A protein surface that mixes nonpolar side chains, exposed backbone and charged groups poses a problem of matching: a binder has to cover the greasy parts without burying polar atoms that lack partners. Here a nanobody faces such a site on a ChsH2 rubredoxin-like zinc ribbon domain-containing protein from Sphingomonadaceae.

Target sequence: MTGGDALLQRCRTCGTALYPRREICSRCLSGDLADLDVAGIPATMIALTTLHITHEPSLRPLLPLRIGTAVLADGLKLIAYAAPAVATGDAVLLSVVADPDGMPVMIAAGRPIAATGLADALNEGEEG

Starting nanobody: EVQLVESGGGLVQAGGSLRLSCVASGIFFSNSVLAWYRQPPGNERDWVATISADKPLYADSVKGRFTVSRDNAKNTLYLQMNSLEPEDTATYYCWDFWRQIWGQGTLVTVSS

Predicted structure:
Amino acid sequence: MTGGDALLQRCRTCGTALYPRREICSRCLSGDLADLDVAGIPATMIALTTLHITHEPSLRPLLPLRIGTAVLADGLKLIAYAAPAVATGDAVLLSVVADPDGMPVMIAAGRPIAATGLADALNEGEEG
Amino acid sequence: EVQLVESGGGLVQAGGSLRLSCVASGIFFSNSVLAWYRQPPGNERDWVATISADKPLYADSVKGRFTVSRDNAKNTLYLQMNSLEPEDTATYYCWDFWRQIWGQGTLVTVSS
């Protein structure tokens, strides 16, 4: 995420969140879009799984990783890592953090996450 | 330019109640996400509660004691605080997630 575009956008006309990045709002067709700095978007975890192996070398030190699908109120579905206390069906808050390669990823927790990296974010969500 | 103004803070004894209000100078989006944060003296701002259209979320420290609600006709966000404890002493801020703006804050002091 550092030095790049924000992961999500918002439509300033109708207020909807957008992903992936677009030039025109998918809901109201407005071109009035702004970057959305995500810390604490409400969502519901609708599916979770645990990764015990990965082909991504940068993620291996973080295994096992919990990852799943979160849905926003407007129906937008996002892939997010999950803090230890999160269960399927939970109301959660989504935040954007950087994975070990610096790529933006979502994390779901019972609170907004202040940490900037995925490893620290998983620990922050465990403690809170 | 939209501004948020908190009110309702004051001094209250432990066990007491207060209701905070946050009034927006503009119209809240129907799908807006609004939150309360608090900053205890000498500490970082900490999350209290978030509300979307129909579902509130609370920090563990306030569950069962605080209730967040909104009145879209009045462009007002509320925080009902019951069973107040000295640890609840803080400046309380409202946050509009979609506009990315903070209010000025209202001070709550809970004496033992």

All structures and outcomes come from computational prediction, and none has been confirmed by experiment. Residues are numbered sequentially along each chain, without an antibody numbering scheme.

At the start, the nanobody's CDR1 and CDR2 loops meet the target's Pro42 and the strand from Ala91 to Leu93, while CDR3 reaches the target's Arg10, Leu36 and Ile41. In the framework, Trp47 lies on target Leu93, Arg111 and Pro112, and Asp46 forms a salt bridge with that arginine. Each design edits the parent, the best nanobody so far.

## Design 1: Phe29 to Gly and Phe97 to Gly

Phe29 in CDR1 grazes target Thr13, and Phe97 in CDR3 rests on target Leu36 and Ile41. With both reduced to glycine, the nanobody is predicted to associate less readily than the parent. No reliable pose emerges. Lost nonpolar surface or looser loops could be responsible, and the two edits cannot be separated.

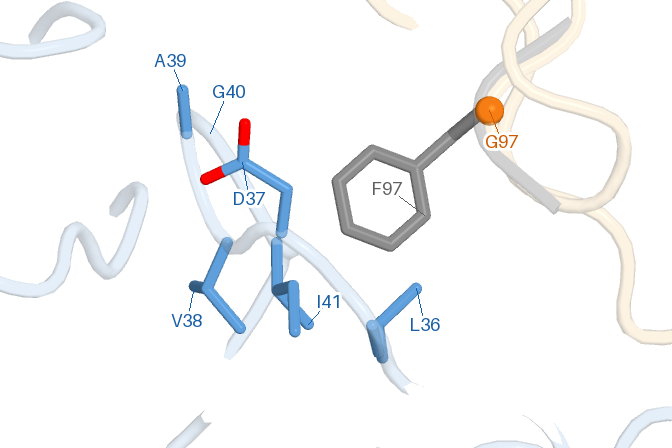
Phe97 to Gly, overlaid on the parent's pose near target Leu36 and Ile41, with the old side chain gray, the new one orange and target residues blue. Here and below, any dashes link polar atoms that lie close in one sampled model; the description keeps to bonds found in a majority of the models.

## Design 2: Ser52 to Phe

Ser52 in CDR2 sits against target Pro42. Predicted binding is severely impaired by phenylalanine here. The model cannot place the variant with confidence, perhaps because a large ring crowds a spot that suits a small side chain.

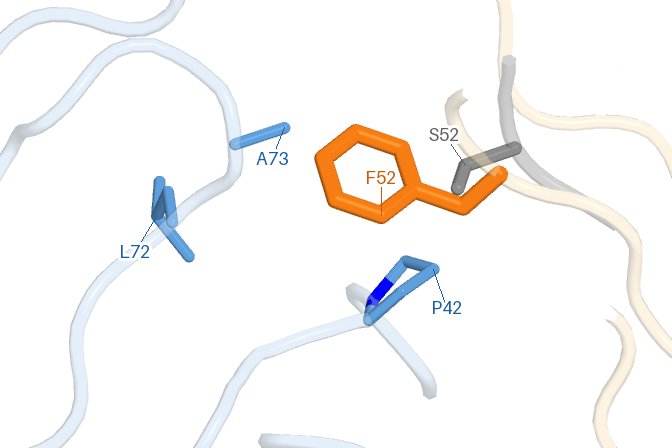
Ser52 to Phe, overlaid on the parent's pose near target Pro42, Leu72 and Ala73.

## Design 3: Val33 to Trp

Val33 in CDR1 also touches target Pro42. Per the model, tryptophan probably enhances recognition, and this design becomes the parent. Trp33 keeps Pro42 and adds target Leu36, Ile41 and Leu72, while the nanobody's Phe97 trades Leu36 for Gly40. The broad indole ring appears to cover a hydrophobic patch that valine is too short to span.

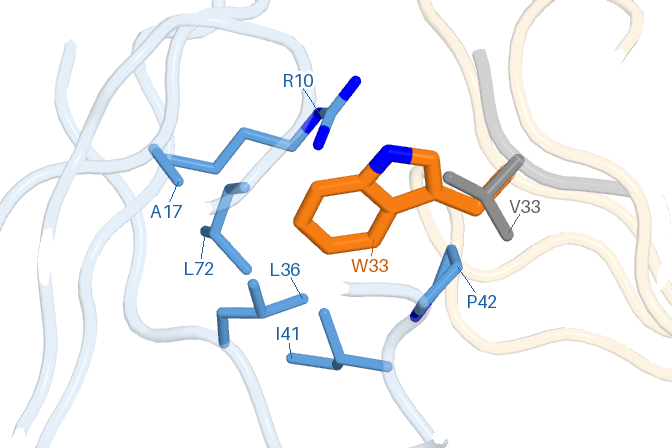
Val33 to Trp among target Leu36, Ile41, Pro42 and Leu72.

## Design 4: Ser32 to Pro

Ser32 in CDR1 has no consistent contact with the target. Proline seems to matter little for predicted binding, and the parent is retained. Pro32 makes no lasting contact either. Small gains and losses elsewhere, including Trp33 slipping off target Leu36, apparently balance out.

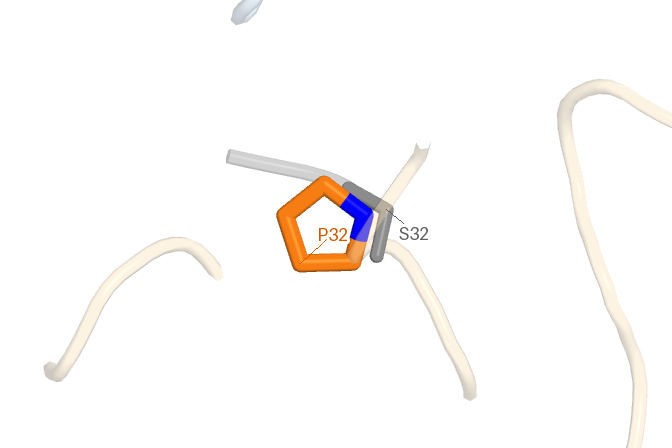
Ser32 to Pro, with the parent overlaid on the new pose and no target residue near enough to draw.

## Design 5: Thr50 to Asn

Thr50 in CDR2 lies against target Pro42 and Leu93. With asparagine in its place, the hold on the target is expected to loosen sharply. No dependable pose is found. Threonine offers these nonpolar neighbours a methyl group, whereas an amide may be buried without a hydrogen-bonding partner.

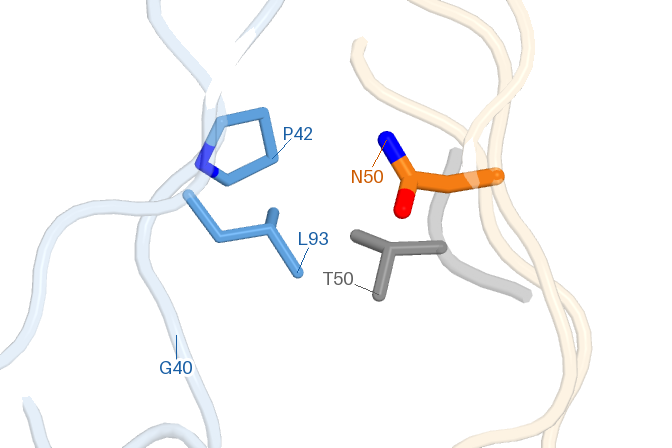
Thr50 to Asn near target Gly40, Pro42 and Leu93.

## Design 6: Phe29 to Leu and Trp33 to Tyr

Phe29 skims target Arg12 and Thr13, while Trp33 covers target Leu36, Ile41, Pro42 and Leu72. The double variant is predicted to associate far less readily, and its placement is uncertain. Tyrosine is smaller than tryptophan and brings a hydroxyl to a greasy patch, but the edit at position 29 may be just as costly.

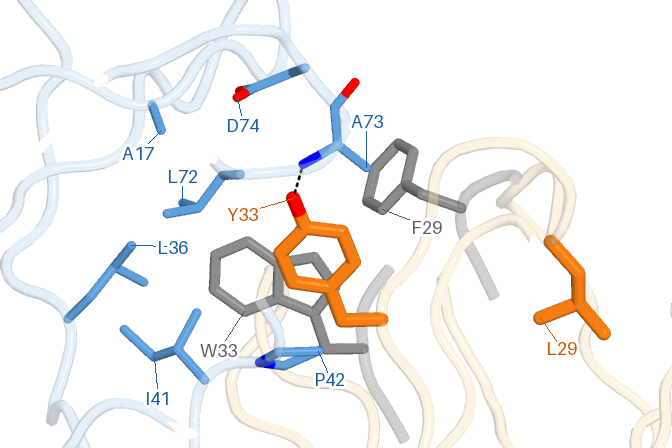
Trp33 to Tyr, made together with Phe29 to Leu, near target Leu36, Ile41, Pro42 and Leu72.

## Design 7: Phe29 to Val

Phe29, with its faint contact to target Arg12 and Thr13, is now edited alone. Modelled binding is badly impaired, and no trustworthy pose results. The contacts do not explain so large an effect; the ring may instead support the shape of CDR1. This also cautions against blaming designs 1 and 6 on their other edits alone.

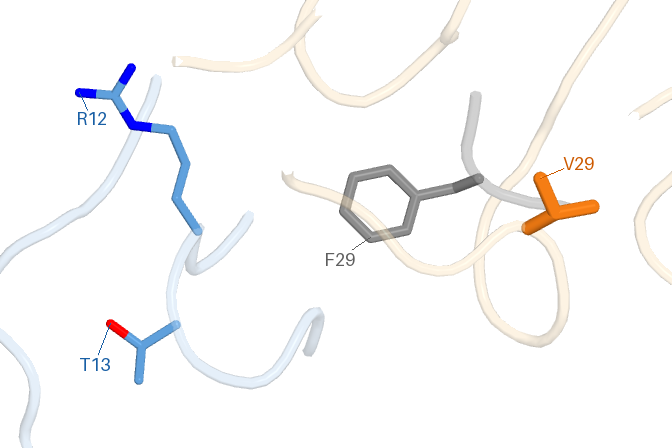
Phe29 to Val beside target Arg12 and Thr13.

## Design 8: Phe97 to Leu

Phe97 now rests on target Gly40 and Ile41. According to the model, leucine probably improves recognition, and the edit is carried forward. Leu97 touches target Val38 and Gly40. The nanobody's Gln100 also gains contact with Val38 and a hydrogen bond to the backbone of target Asp35. A smaller side chain that is still hydrophobic may let CDR3 settle closer to this stretch.

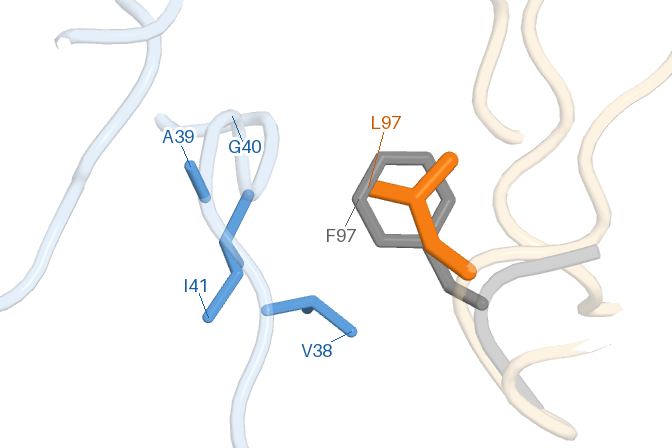
Phe97 to Leu along target Val38 to Ile41.

## Design 9: Trp33 to Leu and Gln100 to Lys

Trp33 spans the patch around target Ile41, and Gln100 in CDR3 contacts target Asp35 and Val38. Together the edits seem to hurt predicted binding greatly, leaving no credible pose. Leucine has less surface than an indole, and lysine may not reproduce the amide's backbone hydrogen bond. Either could account for the loss.

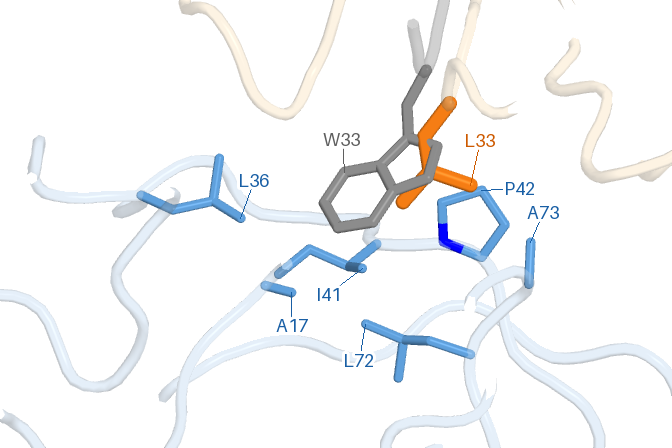
Trp33 to Leu near target Leu36, Ile41, Pro42 and Leu72.

## Design 10: Ser52 to Phe

Ser52 still touches target Pro42, but the parent now carries Trp33 and Leu97. With phenylalanine present, the hold is expected to loosen. This time a pose is obtained: Phe52 reaches target Pro42, Ala43 and Ala73, while the nanobody's Thr50 loses Pro42. The ring seems to fit only by disturbing its neighbours, so its extra contacts bring no net benefit.

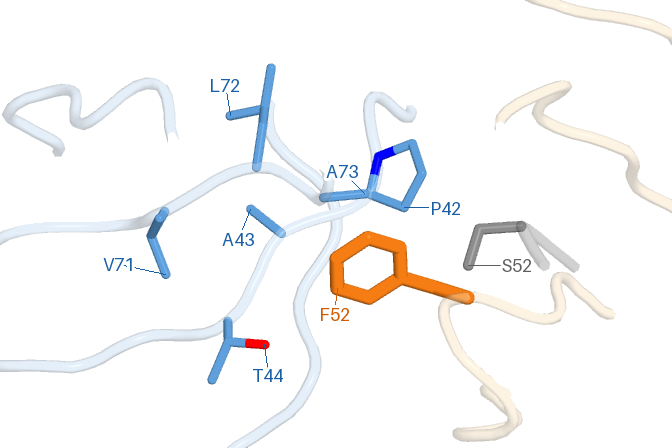
Ser52 to Phe beside target Pro42, Ala43 and Ala73.

## Design 11: Trp98 to Glu and Gln100 to Val

Trp98 in CDR3 makes a backbone hydrogen bond to target Arg10 and leans on Arg10, Gly15 and Thr16. Gln100 bonds to the backbone of target Asp35 and touches Val38. The variant is predicted to associate less readily. Glu98 forms a salt bridge with Arg10 but gives up the backbone bond, Gly15 and Thr16, while Val100 only brushes Val38. An exposed ion pair probably cannot repay the combined losses.

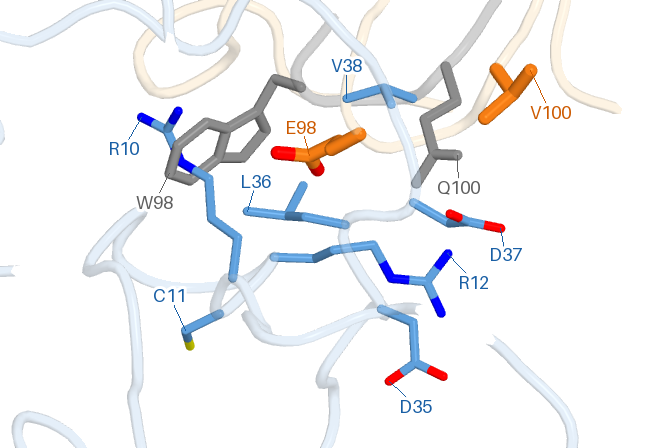
Trp98 to Glu and Gln100 to Val near target Arg10, Asp35 and Val38.

## Design 12: Leu97 to Asp

Leu97 lies on target Val38 and Gly40. Computed binding is impaired by aspartate, which only grazes target Arg10 and Leu36. The nanobody's Gln100 loses its bond to target Asp35, and Trp33 loses target Leu72. A carboxylate is costly to strip of water and probably suits this nonpolar spot poorly, especially with target Asp37 nearby.

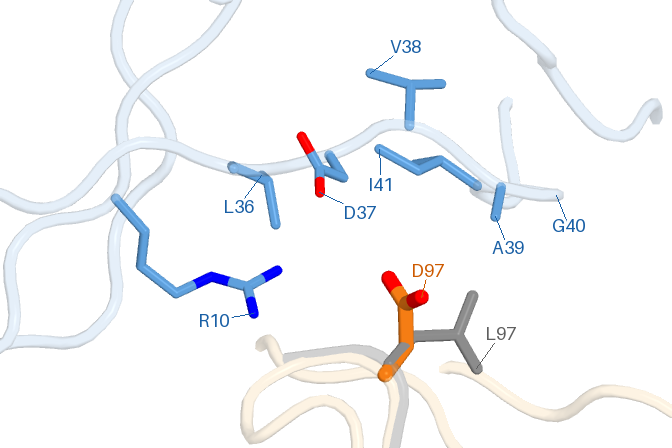
Leu97 to Asp near target Arg10 and Leu36 to Ile41.

## Design 13: Leu57 to Phe and Arg99 to Asn

Leu57 in CDR2 lies along target Ala91, Val92 and Leu93, and Arg99 in CDR3 just reaches target Arg10. Per the model, the pair probably enhances recognition, and both edits enter the parent. Each new residue keeps its predecessor's partners, although the nanobody's Thr50 loses target Pro42. The ring may cover the strand more fully, and removing a positive charge near Arg10 may ease repulsion. Neither edit can take the credit alone.

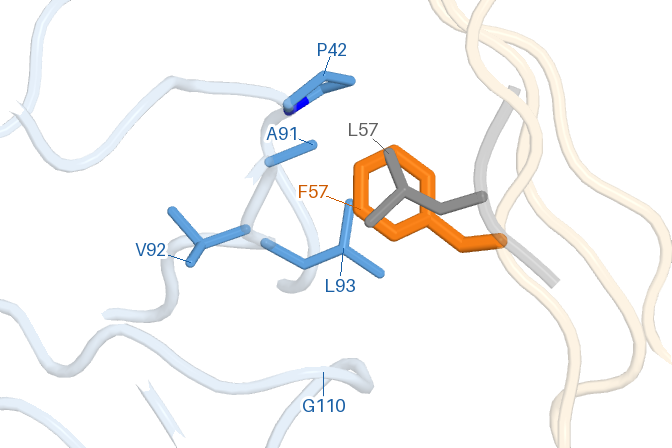
Leu57 to Phe against target Ala91, Val92 and Leu93.

## Design 14: Phe57 to Asn and Leu97 to Gln

Phe57 covers target Ala91 to Leu93, and Leu97 touches target Val38 and Gly40. Replacing both with amides seems to hurt predicted binding severely. Asn57 and Gln97 hydrogen-bond to the backbones of target Ala91 and Asp37, respectively, but their nonpolar contacts narrow to Leu93 and Ile41. The nanobody's Gln100 also loses target Asp35 and Val38. The new bonds probably just replace bonds to water, while hydrophobic cover is lost.

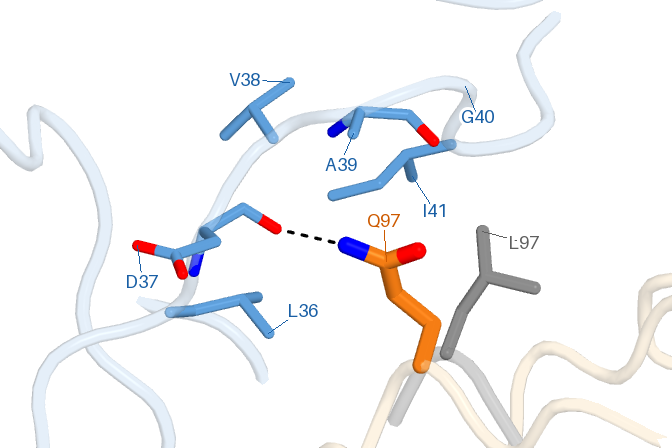
Leu97 to Gln along target Leu36 to Ile41.

## Design 15: Trp33 to Tyr and Asn99 to Phe

Trp33 rests on target Leu36, Ile41 and Pro42, and Asn99 is at the fringe of target Arg10. With both edits present, the hold is expected to loosen greatly. Tyr33 no longer reaches Leu36, Phe99 remains marginal, and the nanobody's Leu97 and Gln100 both leave target Val38. The smaller ring at position 33 is a plausible cause, though again it is not tested alone.

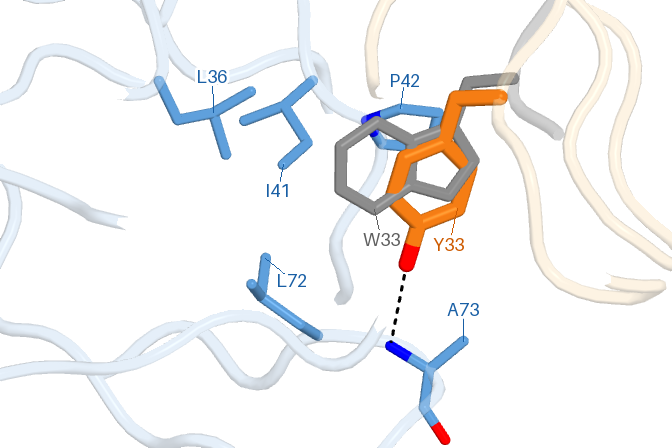
Trp33 to Tyr near target Leu36, Ile41 and Pro42.

## Design 16: Phe57 to Pro

Phe57 runs along target Ala91, Val92 and Leu93. The proline variant is predicted to associate less readily than the parent. Pro57 retains only Leu93; elsewhere, Ser52 loses target Pro42 and Gln100 loses its bond to target Asp35. Proline is probably too short to cover the strand and may also distort the nanobody's backbone.

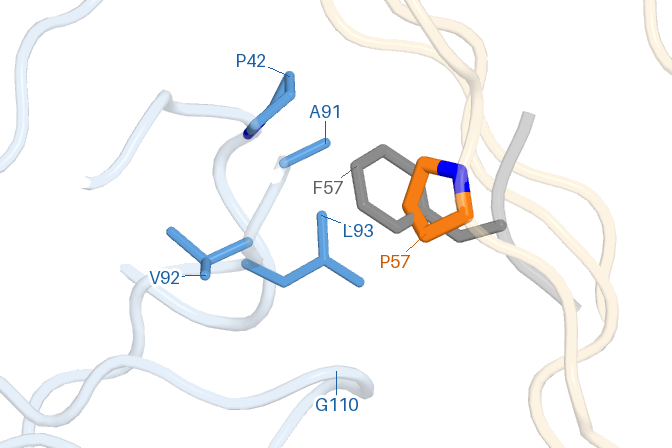
Phe57 to Pro facing target Ala91, Val92 and Leu93.

## Design 17: Trp33 to Ile and Lys55 to Val

Trp33 bridges target Leu36, Ile41 and Pro42, while Lys55 in CDR2 lightly touches target Ala91. Predicted binding is heavily impaired. Ile33 reaches only Pro42, as the original valine did, and Val55 finds no regular partner. The nanobody's Leu97 shifts onto Leu36 and Ile41, and Gln100 loses its backbone bond. Hydrophobicity without reach appears insufficient at position 33, although Val55 may contribute.

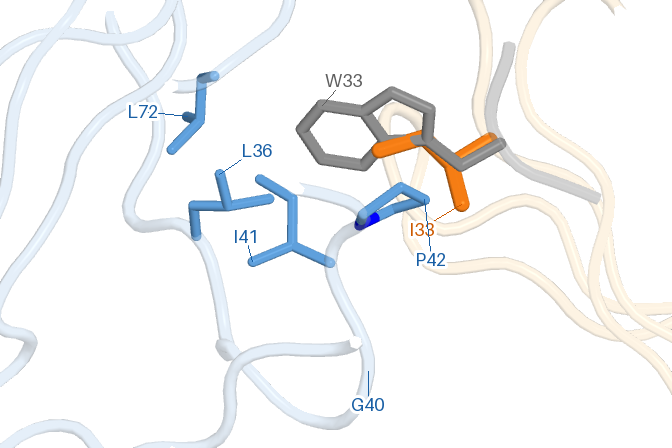
Trp33 to Ile near target Leu36, Ile41 and Pro42.

## Design 18: Trp95 to Tyr

Trp95 in CDR3 leans against target Val38. Per the model, tyrosine probably leaves recognition about intact, and the parent stays. Tyr95 has only a glancing contact with Val38, but the nanobody's Phe29 gains target Gly15 and Asn99 hydrogen-bonds to target Arg10. These gains may offset the reduced packing.

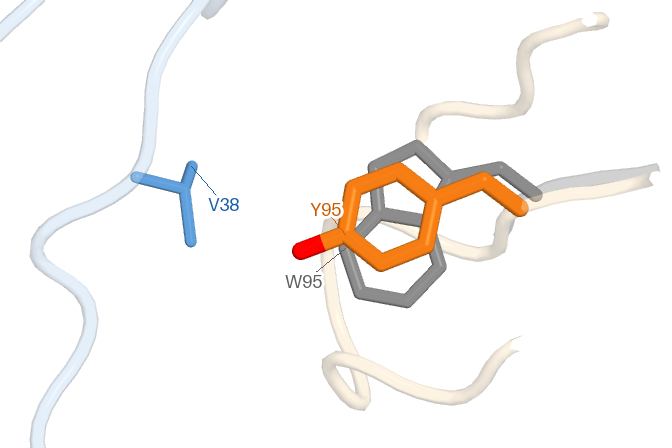
Trp95 to Tyr beside target Val38.

## Design 19: Ser52 to Arg

Ser52 remains in contact with target Pro42. Arginine seems to hurt predicted binding greatly, and the model settles on no convincing pose. As with phenylalanine, bulk is the likely difficulty, here compounded by a charge beside a largely nonpolar surface.

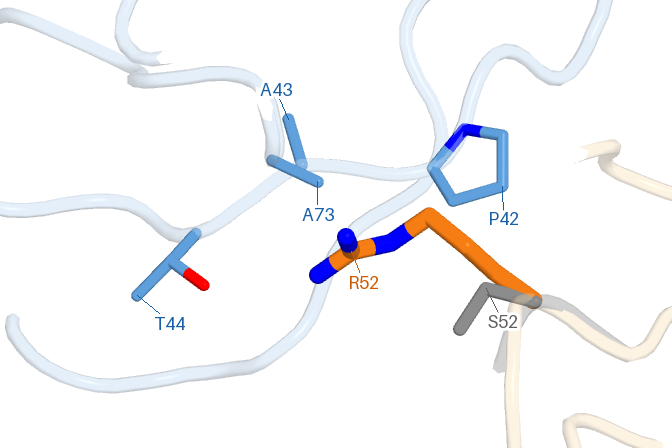
Ser52 to Arg, overlaid on the parent's pose near target Pro42, Ala43, Thr44 and Ala73.

## What the target asks of a binder

The best nanobody overall is design 13, which carries Val33 to Trp, Leu57 to Phe, Phe97 to Leu and Arg99 to Asn. It is predicted to bind far better than the starting nanobody, with a confidently modelled interface.

Final nanobody: EVQLVESGGGLVQAGGSLRLSCVASGIFFSNSWLAWYRQPPGNERDWVATISADKPFYADSVKGRFTVSRDNAKNTLYLQMNSLEPEDTATYYCWDLWNQIWGQGTLVTVSS

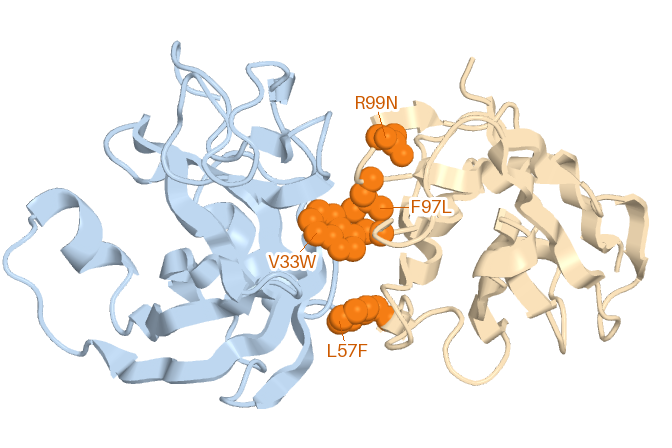
The whole final complex, with the target pale blue, the nanobody pale orange and the side chains that differ from the start as orange spheres.

The predictions favor nonpolar side chains sized to each part of the site. On the nanobody, that means tryptophan at position 33 over target Leu36, Ile41 and Pro42, leucine at 97 against target Val38 and Gly40, and a sizeable hydrophobic residue at 57 along target Ala91 to Leu93. Phenylalanine serves at 57, though its benefit is seen only together with Asn99.

Around this core, the predictions favor keeping Trp98 and Gln100, with their hydrogen bonds to target Arg10 and Asp35, along with a small Ser52, Thr50 on target Leu93, and Phe29 despite its scant contact. Framework Asp46 and Trp47 remain against target Arg111 but are untested. Positions 32 and 95 tolerate the one edit tried at each.

The edits to avoid, by these predictions, add bulk at position 52, shrink the side chain at 29 or 33, put proline at 57, or bring amides or charges to the nonpolar contacts at 50, 57 and 97. Where a new hydrogen bond or salt bridge comes at the cost of hydrophobic packing, modelled binding is weaker.